The starting design is a helical minibinder of 75 residues that lays two helices against a largely helical surface of its target, PTS cellobiose-specific enzyme IIA.

Target sequence: MTVLEEMQGAAFQIIAHAGEARSHYVEAIRLARADDFEAAQQLIEKGEEAFRSIHDLHLSLIQKEAAGEQLPFSLLLIHAEDQMLTTETIHLLAIEMIEMCKKMNTLSK

Starting binder: GSLFDLFAAYLEGEVAHASRRLDMADDLIATTDDPEYRREVEAFRASKLRTFRAQLAEDRDAFFGDDSSSSSSSQ

Backbone model:
Amino acid sequence: MTVLEEMQGAAFQIIAHAGEARSHYVEAIRLARADDFEAAQQLIEKGEEAFRSIHDLHLSLIQKEAAGEQLPFSLLLIHAEDQMLTTETIHLLAIEMIEMCKKMNTLSK
Amino acid sequence: GSLFDLFAAYLEGEVAHASRRLDMADDLIATTDDPEYRREVEAFRASKLRTFRAQLAEDRDAFFGDDSSSSSSSQ
């Protein structure tokens, strides 16, 4: 297996795990708006579990480059990194949404 | 705590990041002498824009799209 093939495989896995995590975070936002805070929190935790695999994969690529391996320029890897960033952003948004919806629910009582 | 303020801050960051990637792609397209690579970057650019639009629509719906509370009656 070439370095390029290995890098592309890691990038595809990152994209897949990011999509999984993102789907959980987006659904957590919907559940928070429905005042189902326990279910929303469970989906946050599922998203975090999926995202941990991304961290390991991405770190392994960075360590190879730091060790002197030539990583070819890859638009696929750039896309994977973007999906990591957007997923982290929606993760924080979902957490904040849960907290805001809890406050709104409390004030309406 | 305004939901509009939270989503606006989120959207501003996402738009800025997407814009930087589209600018990077445009720059690569303009500077490369390799037609095969240019086509690859053009495909990346199109995919990036399509993905951004799809994800923004999904996020906006998750944040604001409770149609059951705003009536779904077709009266």

On the binder's first helix, Leu3, Leu6 and Tyr10 cover a hydrophobic patch that includes target Ile90, Leu93, Met97 and Met100. Binder Arg21 and Lys48 converge from the two helices on target Asp82, while the end of the second helix meets target Arg22, Arg30 and Arg33. All structures and outcomes here are a model's predictions, plausible but untested by experiment.

## Round 1: Ala62

Is there room for A62Y? The modelled interaction gets much weaker. Binder Ala62 nestles against target Ile29 and Arg30, and with tyrosine the binder cannot be placed reliably. A site that suits a methyl group is probably too tight for a ring.

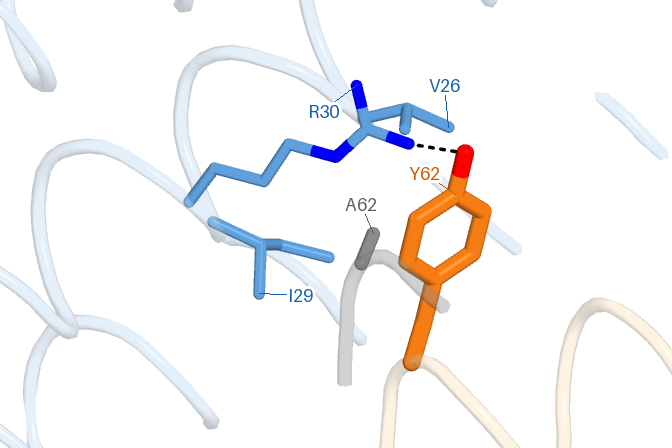
A62Y beside target Val26, Ile29 and Arg30, with the old side chain gray, the new one orange and target residues blue. The close-ups each come from a single predicted structure, whose polar contacts are dashed; the text counts only contacts that most of the models share.

## Round 2: Phe63

What does the added hydroxyl of F63Y do? It greatly weakens the modelled interaction. Binder Phe63 rests on target Leu93 and Met97, whereas the variant has no dependable placement. Burying a polar group among those greasy side chains may be costly.

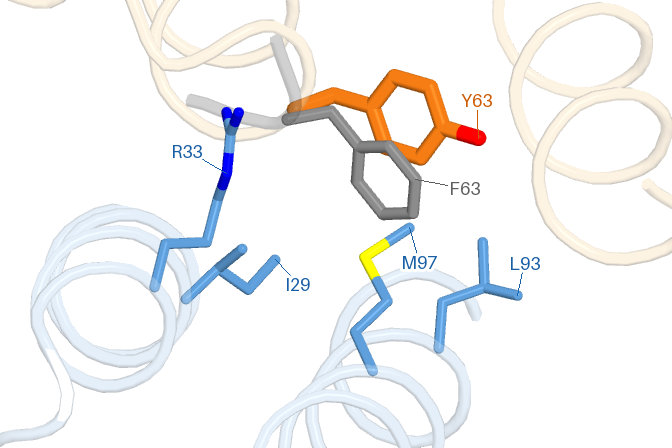
F63Y with target Ile29, Arg33, Leu93 and Met97.

## Round 3: Asp59

How does the design take D59V? The modelled interaction becomes far weaker. Valine cannot keep the salt bridge from binder Asp59 to target Arg22, and no clear arrangement emerges. In this sequence, at least, the charge pair seems important.

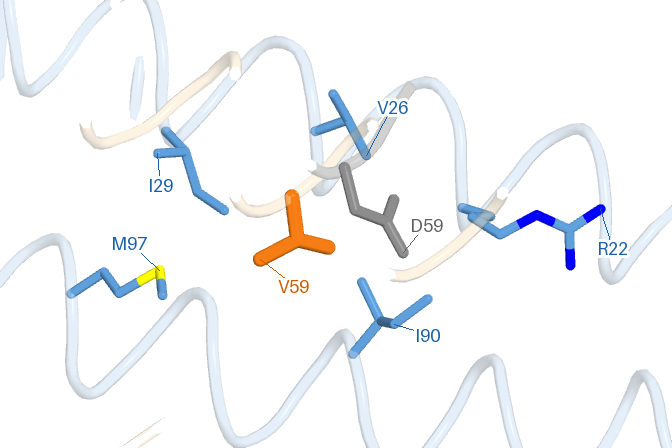
D59V with target Arg22, Val26, Ile29, Ile90 and Met97.

## Round 4: Met24, Glu40, Phe44 and Gln55

What comes of M24L/E40F/F44V/Q55Y? The result is a much weaker modelled interaction. Binder Met24, Glu40 and Phe44 originally share a patch formed by target Leu75 and Ile78, while Gln55 meets target Arg22. The new contacts are uncertain, and no single mutation can be blamed.

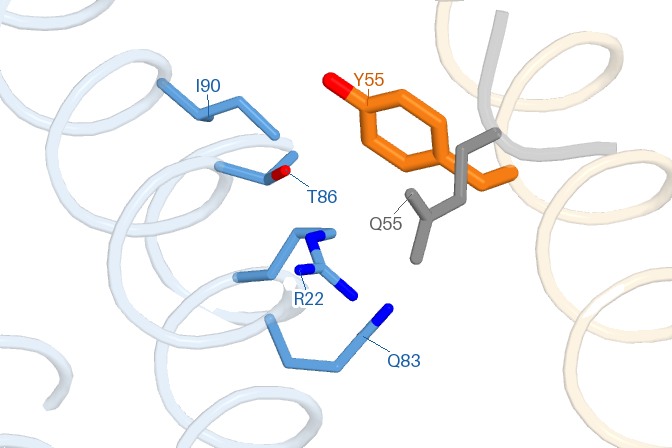
Q55Y with target Arg22, Gln83, Thr86 and Ile90.

## Round 5: Gln55

And an aromatic ring at position 55 alone, Q55F? Again the modelled interaction weakens sharply. Binder Gln55 lies against target Arg22 and shares a backbone hydrogen bond with it. The variant finds no convincing fit, which suggests that a rigid, nonpolar ring suits this polar spot poorly.

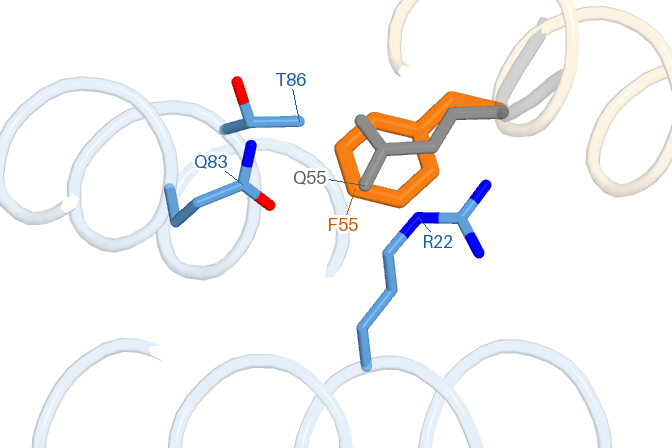
Q55F with target Arg22, Gln83 and Thr86.

## Round 6: Phe63

What if position 63 shrinks, through F63V? The modelled interaction gets stronger, and this design becomes the incumbent, the best so far and the base for further mutations. Valine gives up the ring's contacts with target Leu93 and Met97 but keeps the backbone hydrogen bond to target Arg33.

Elsewhere, binder Ser2 reaches target Met100, Glu14 meets target Thr89, and Glu58 forms a salt bridge with target Arg22. A smaller residue may let the helices settle better, which would also fit the result with tyrosine.

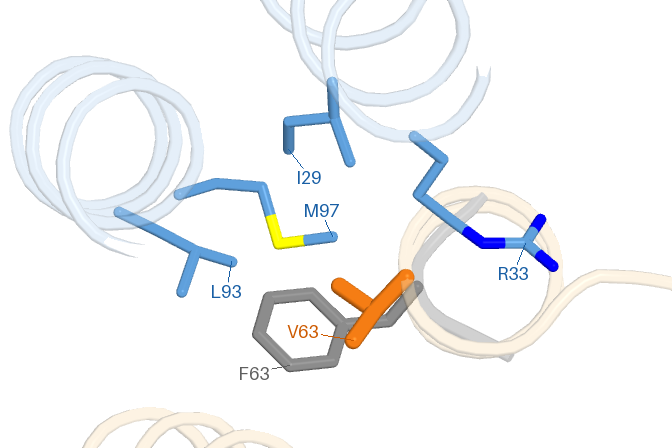
F63V with target Ile29, Arg33, Leu93 and Met97.

## Round 7: Tyr10, His17, Ala43 and Gln55

Where does Y10F/H17R/A43S/Q55D lead? It makes the modelled interaction much weaker. In the incumbent, Tyr10 covers target Thr89, Ile90 and Leu93, His17 hydrogen bonds to target Asp82, and Gln55 to target Gln83. Binder Ala43 has no lasting contact. Without a trustworthy structure for the variant, the cause stays open.

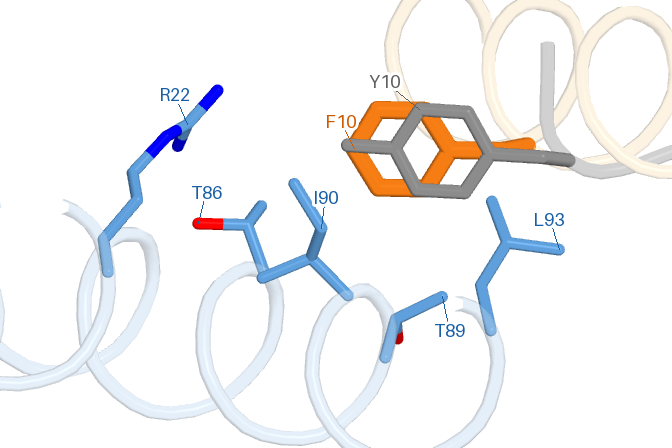
Y10F with target Arg22, Thr86, Thr89, Ile90 and Leu93.

## Round 8: Leu3, Arg21, Val41 and Ala62

How about L3V/R21Y/V41A/A62G? The modelled interaction is far weaker, and the binder's position is unresolved. Tyrosine removes the charge that pairs binder Arg21 with target Asp82. The other mutations trim Leu3 at target Met97 and Met100, Ala62 at target Ile29 and Arg30, and Val41, which only grazes target Leu75. Any of these could contribute.

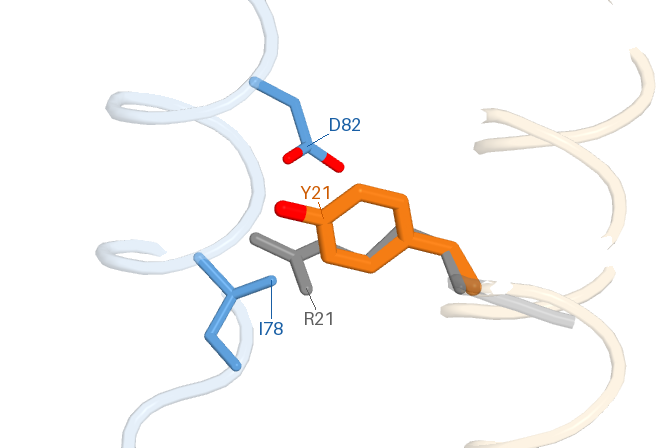
R21Y, laid onto the earlier design's pose, with target Ile78 and Asp82.

## Round 9: Gly13, Lys48, Phe64 and Ser69

What follows from G13A/K48Y/F64Y/S69D? A large weakening of the modelled interaction follows. Binder Gly13 and Ser69 have no regular target partners, and Phe64 bonds through the backbone to target Arg33. Losing the salt bridge from binder Lys48 to target Asp82 is a plausible cause, but it is not isolated, and the variant's geometry is uncertain.

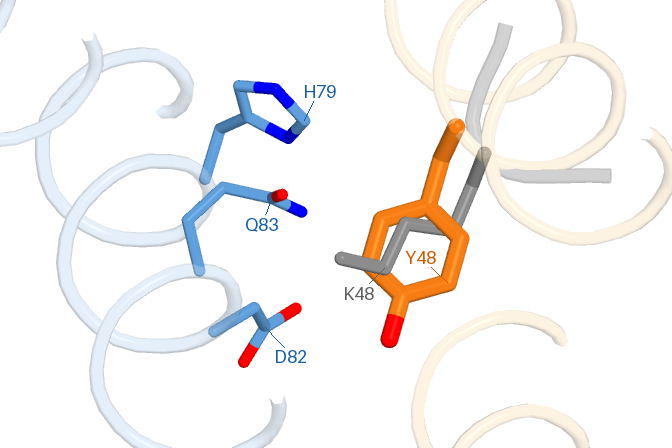
K48Y, laid onto the earlier design's pose, with target His79, Asp82 and Gln83.

## Round 10: Ser47

Is there room for S47F? The modelled interaction strengthens, and Phe47 joins Val63 in the incumbent. Serine makes no consistent contact, whereas phenylalanine reaches from the second helix to target His79. The added packing apparently outweighs the loss of binder Gln55's hydrogen bond to target Gln83.

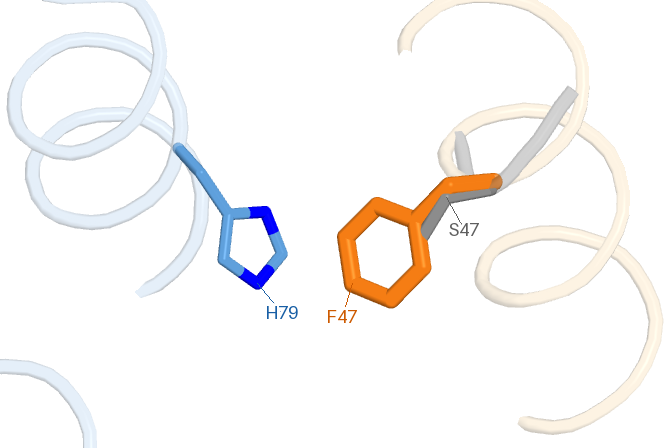
S47F with target His79.

## Round 11: Leu3, Glu14, Phe44 and Phe47

How does L3Q/E14K/F44Q/F47W fare? Its modelled interaction is much weaker. Binder Gln3 and Trp47 keep their predecessors' partners, while Lys14 hydrogen bonds to target Thr86, and Gln44 to the backbone of target Leu75.

However, binder Met24 shifts from target Ile78 to Phe73, His17 leaves target Leu85, and Glu40 leaves target Leu75. The new polar bonds may be too little compensation for disturbed hydrophobic packing.

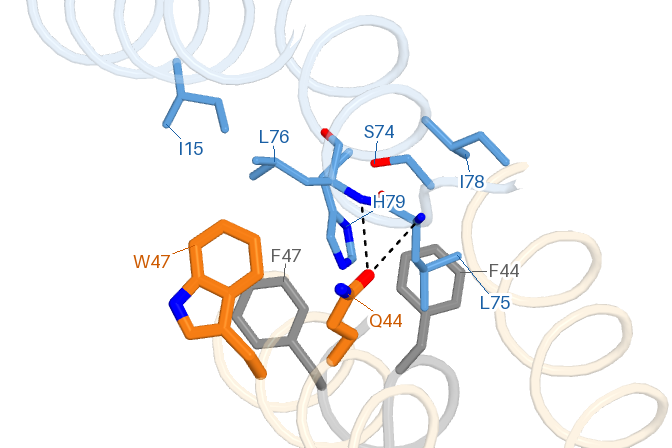
F44Q/F47W with target Ile15, Ser74, Leu75, Leu76, Ile78 and His79.

## Round 12: Leu3

What does a charge do, introduced by L3E? The modelled interaction is essentially unchanged, so the incumbent stays. Glutamate lies against target Met97 and Met100 as leucine does, presumably using its methylene groups. Binder Leu6 loses target Leu93, and Glu14 loses target Thr89, at no evident cost.

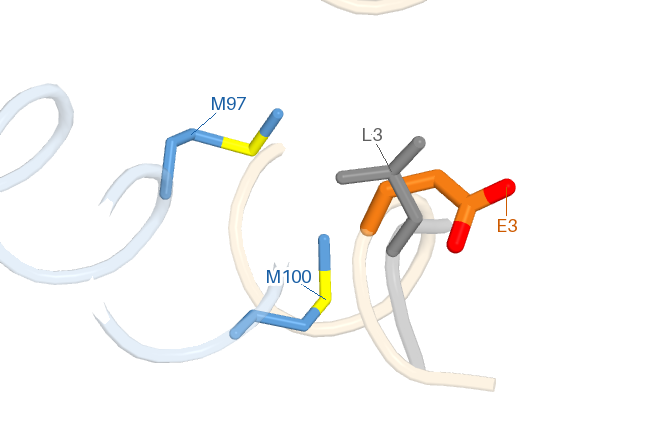
L3E with target Met97 and Met100.

## Round 13: Phe64

Does swapping hydrophobic residues, with F64L, matter? The modelled interaction gets far weaker. Both residues only brush target Arg33, so local contacts do not explain it. The effect may be indirect, since binder Gln55 and Glu58 lose their polar links to target Arg22, and Glu14 leaves target Thr89.

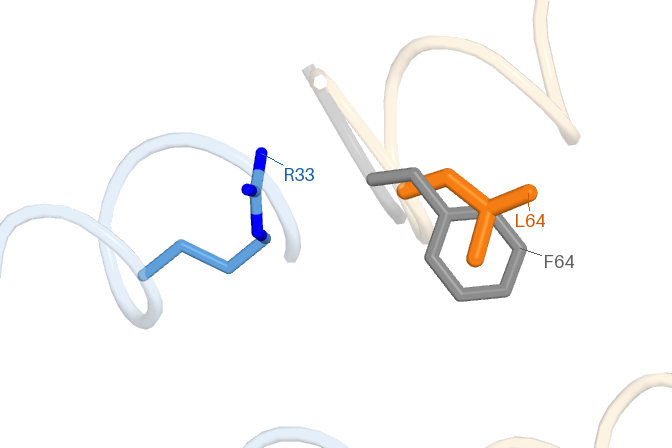
F64L with target Arg33.

## Round 14: Leu3, His17, Leu28 and Asp59

What happens with L3E/H17R/L28I/D59V? The modelled interaction grows stronger, and all four mutations enter the incumbent. Binder Arg17 lies along target Asp82 and Leu85 without histidine's hydrogen bond. Val59 trades the salt bridge with target Arg22 for hydrophobic contact with target Ile90. Glu3 keeps the target methionines, Ile28 remains at the fringe near target Phe73, and Gln55 regains its bond to target Gln83.

No mutation can take sole credit. Yet D59V, so damaging alone in the starting design, is accommodated here, so its effect appears to depend on the surrounding sequence.

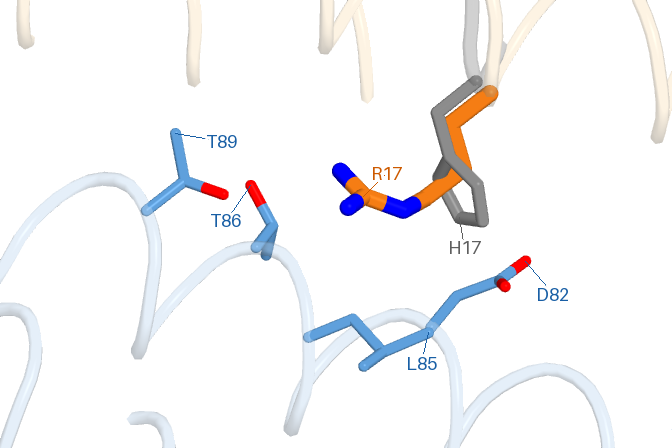
H17R with target Asp82, Leu85, Thr86 and Thr89.

## Round 15: Lys48

Can a ring replace a charge in K48F? The modelled interaction holds about level, and the incumbent keeps lysine. Phenylalanine touches target Asp82 but forfeits the salt bridge to it and the hydrogen bond to target His79. Binder Arg17 now forms a salt bridge with that aspartate, which may compensate.

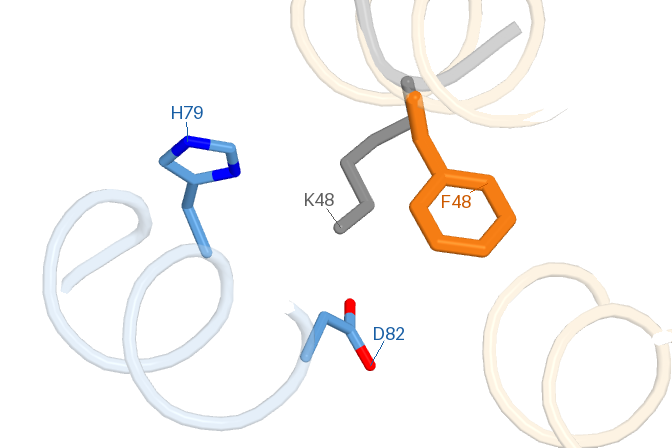
K48F with target His79 and Asp82.

## Round 16: Arg60

What is the effect of R60A? The modelled interaction hardly changes, and the mutation is not kept. Neither residue engages the target consistently. Binder Ala62 and Gly65 gain backbone hydrogen bonds to target Arg33, without apparent benefit.

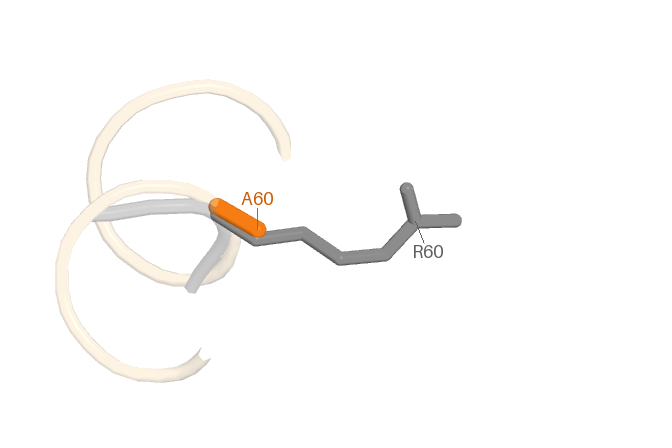
R60A, with no target residue near enough to draw.

## Round 17: Tyr10

Does the hydroxyl removed by Y10F count? The modelled interaction stays much the same, and the incumbent stands. Either ring covers target Ile90 and Leu93, and phenylalanine adds target Thr89, so the ring seems to matter more than its hydroxyl.

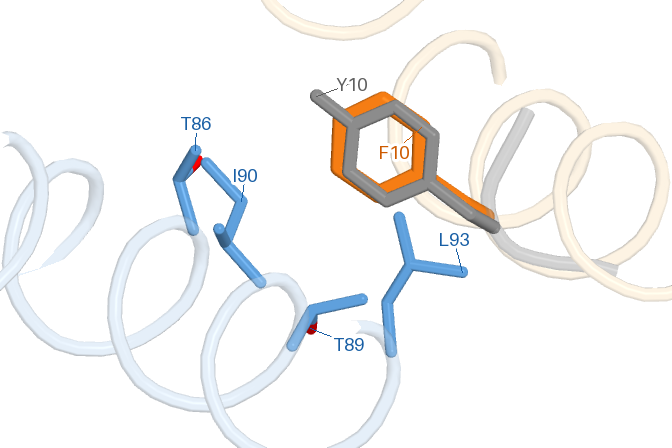
Y10F with target Thr86, Thr89, Ile90 and Leu93.

## What the target asks of a binder

The best design overall comes from round 14 and carries L3E/H17R/L28I/S47F/D59V/F63V. Its modelled interaction is much stronger than the starting design's, and its interface is predicted with confidence.

Final binder: GSEFDLFAAYLEGEVARASRRLDMADDIIATTDDPEYRREVEAFRAFKLRTFRAQLAEVRDAVFGDDSSSSSSSQ

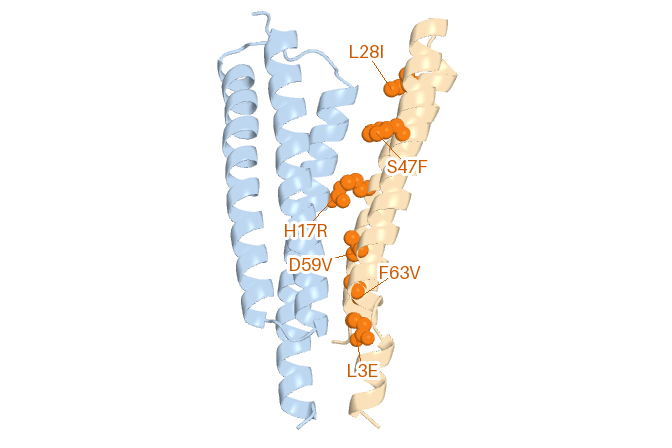
The final complex, with the target pale blue, the binder pale orange and side chains that differ from the start as orange spheres.

The predictions favor positive charge around target Asp82, supplied by binder Arg17, Arg21 and Lys48, although the lysine appears replaceable when Arg17 is present. On either side they favor nonpolar packing. Binder Met24, Phe44 and Phe47 meet target Ile78, Leu75 and His79 respectively, while binder Leu6, an aromatic ring at 10 and Val59 cover the target's stretch from Ile90 to Met100.

On the binder's second helix, the predictions prefer polar glutamine at 55, compact alanine and valine at 62 and 63, and phenylalanine over leucine at 64. Positions 3 and 60 look more forgiving. The changes they disfavor are aromatic rings at 55, 62 or 63, and removing a salt bridge where nothing else makes up for it.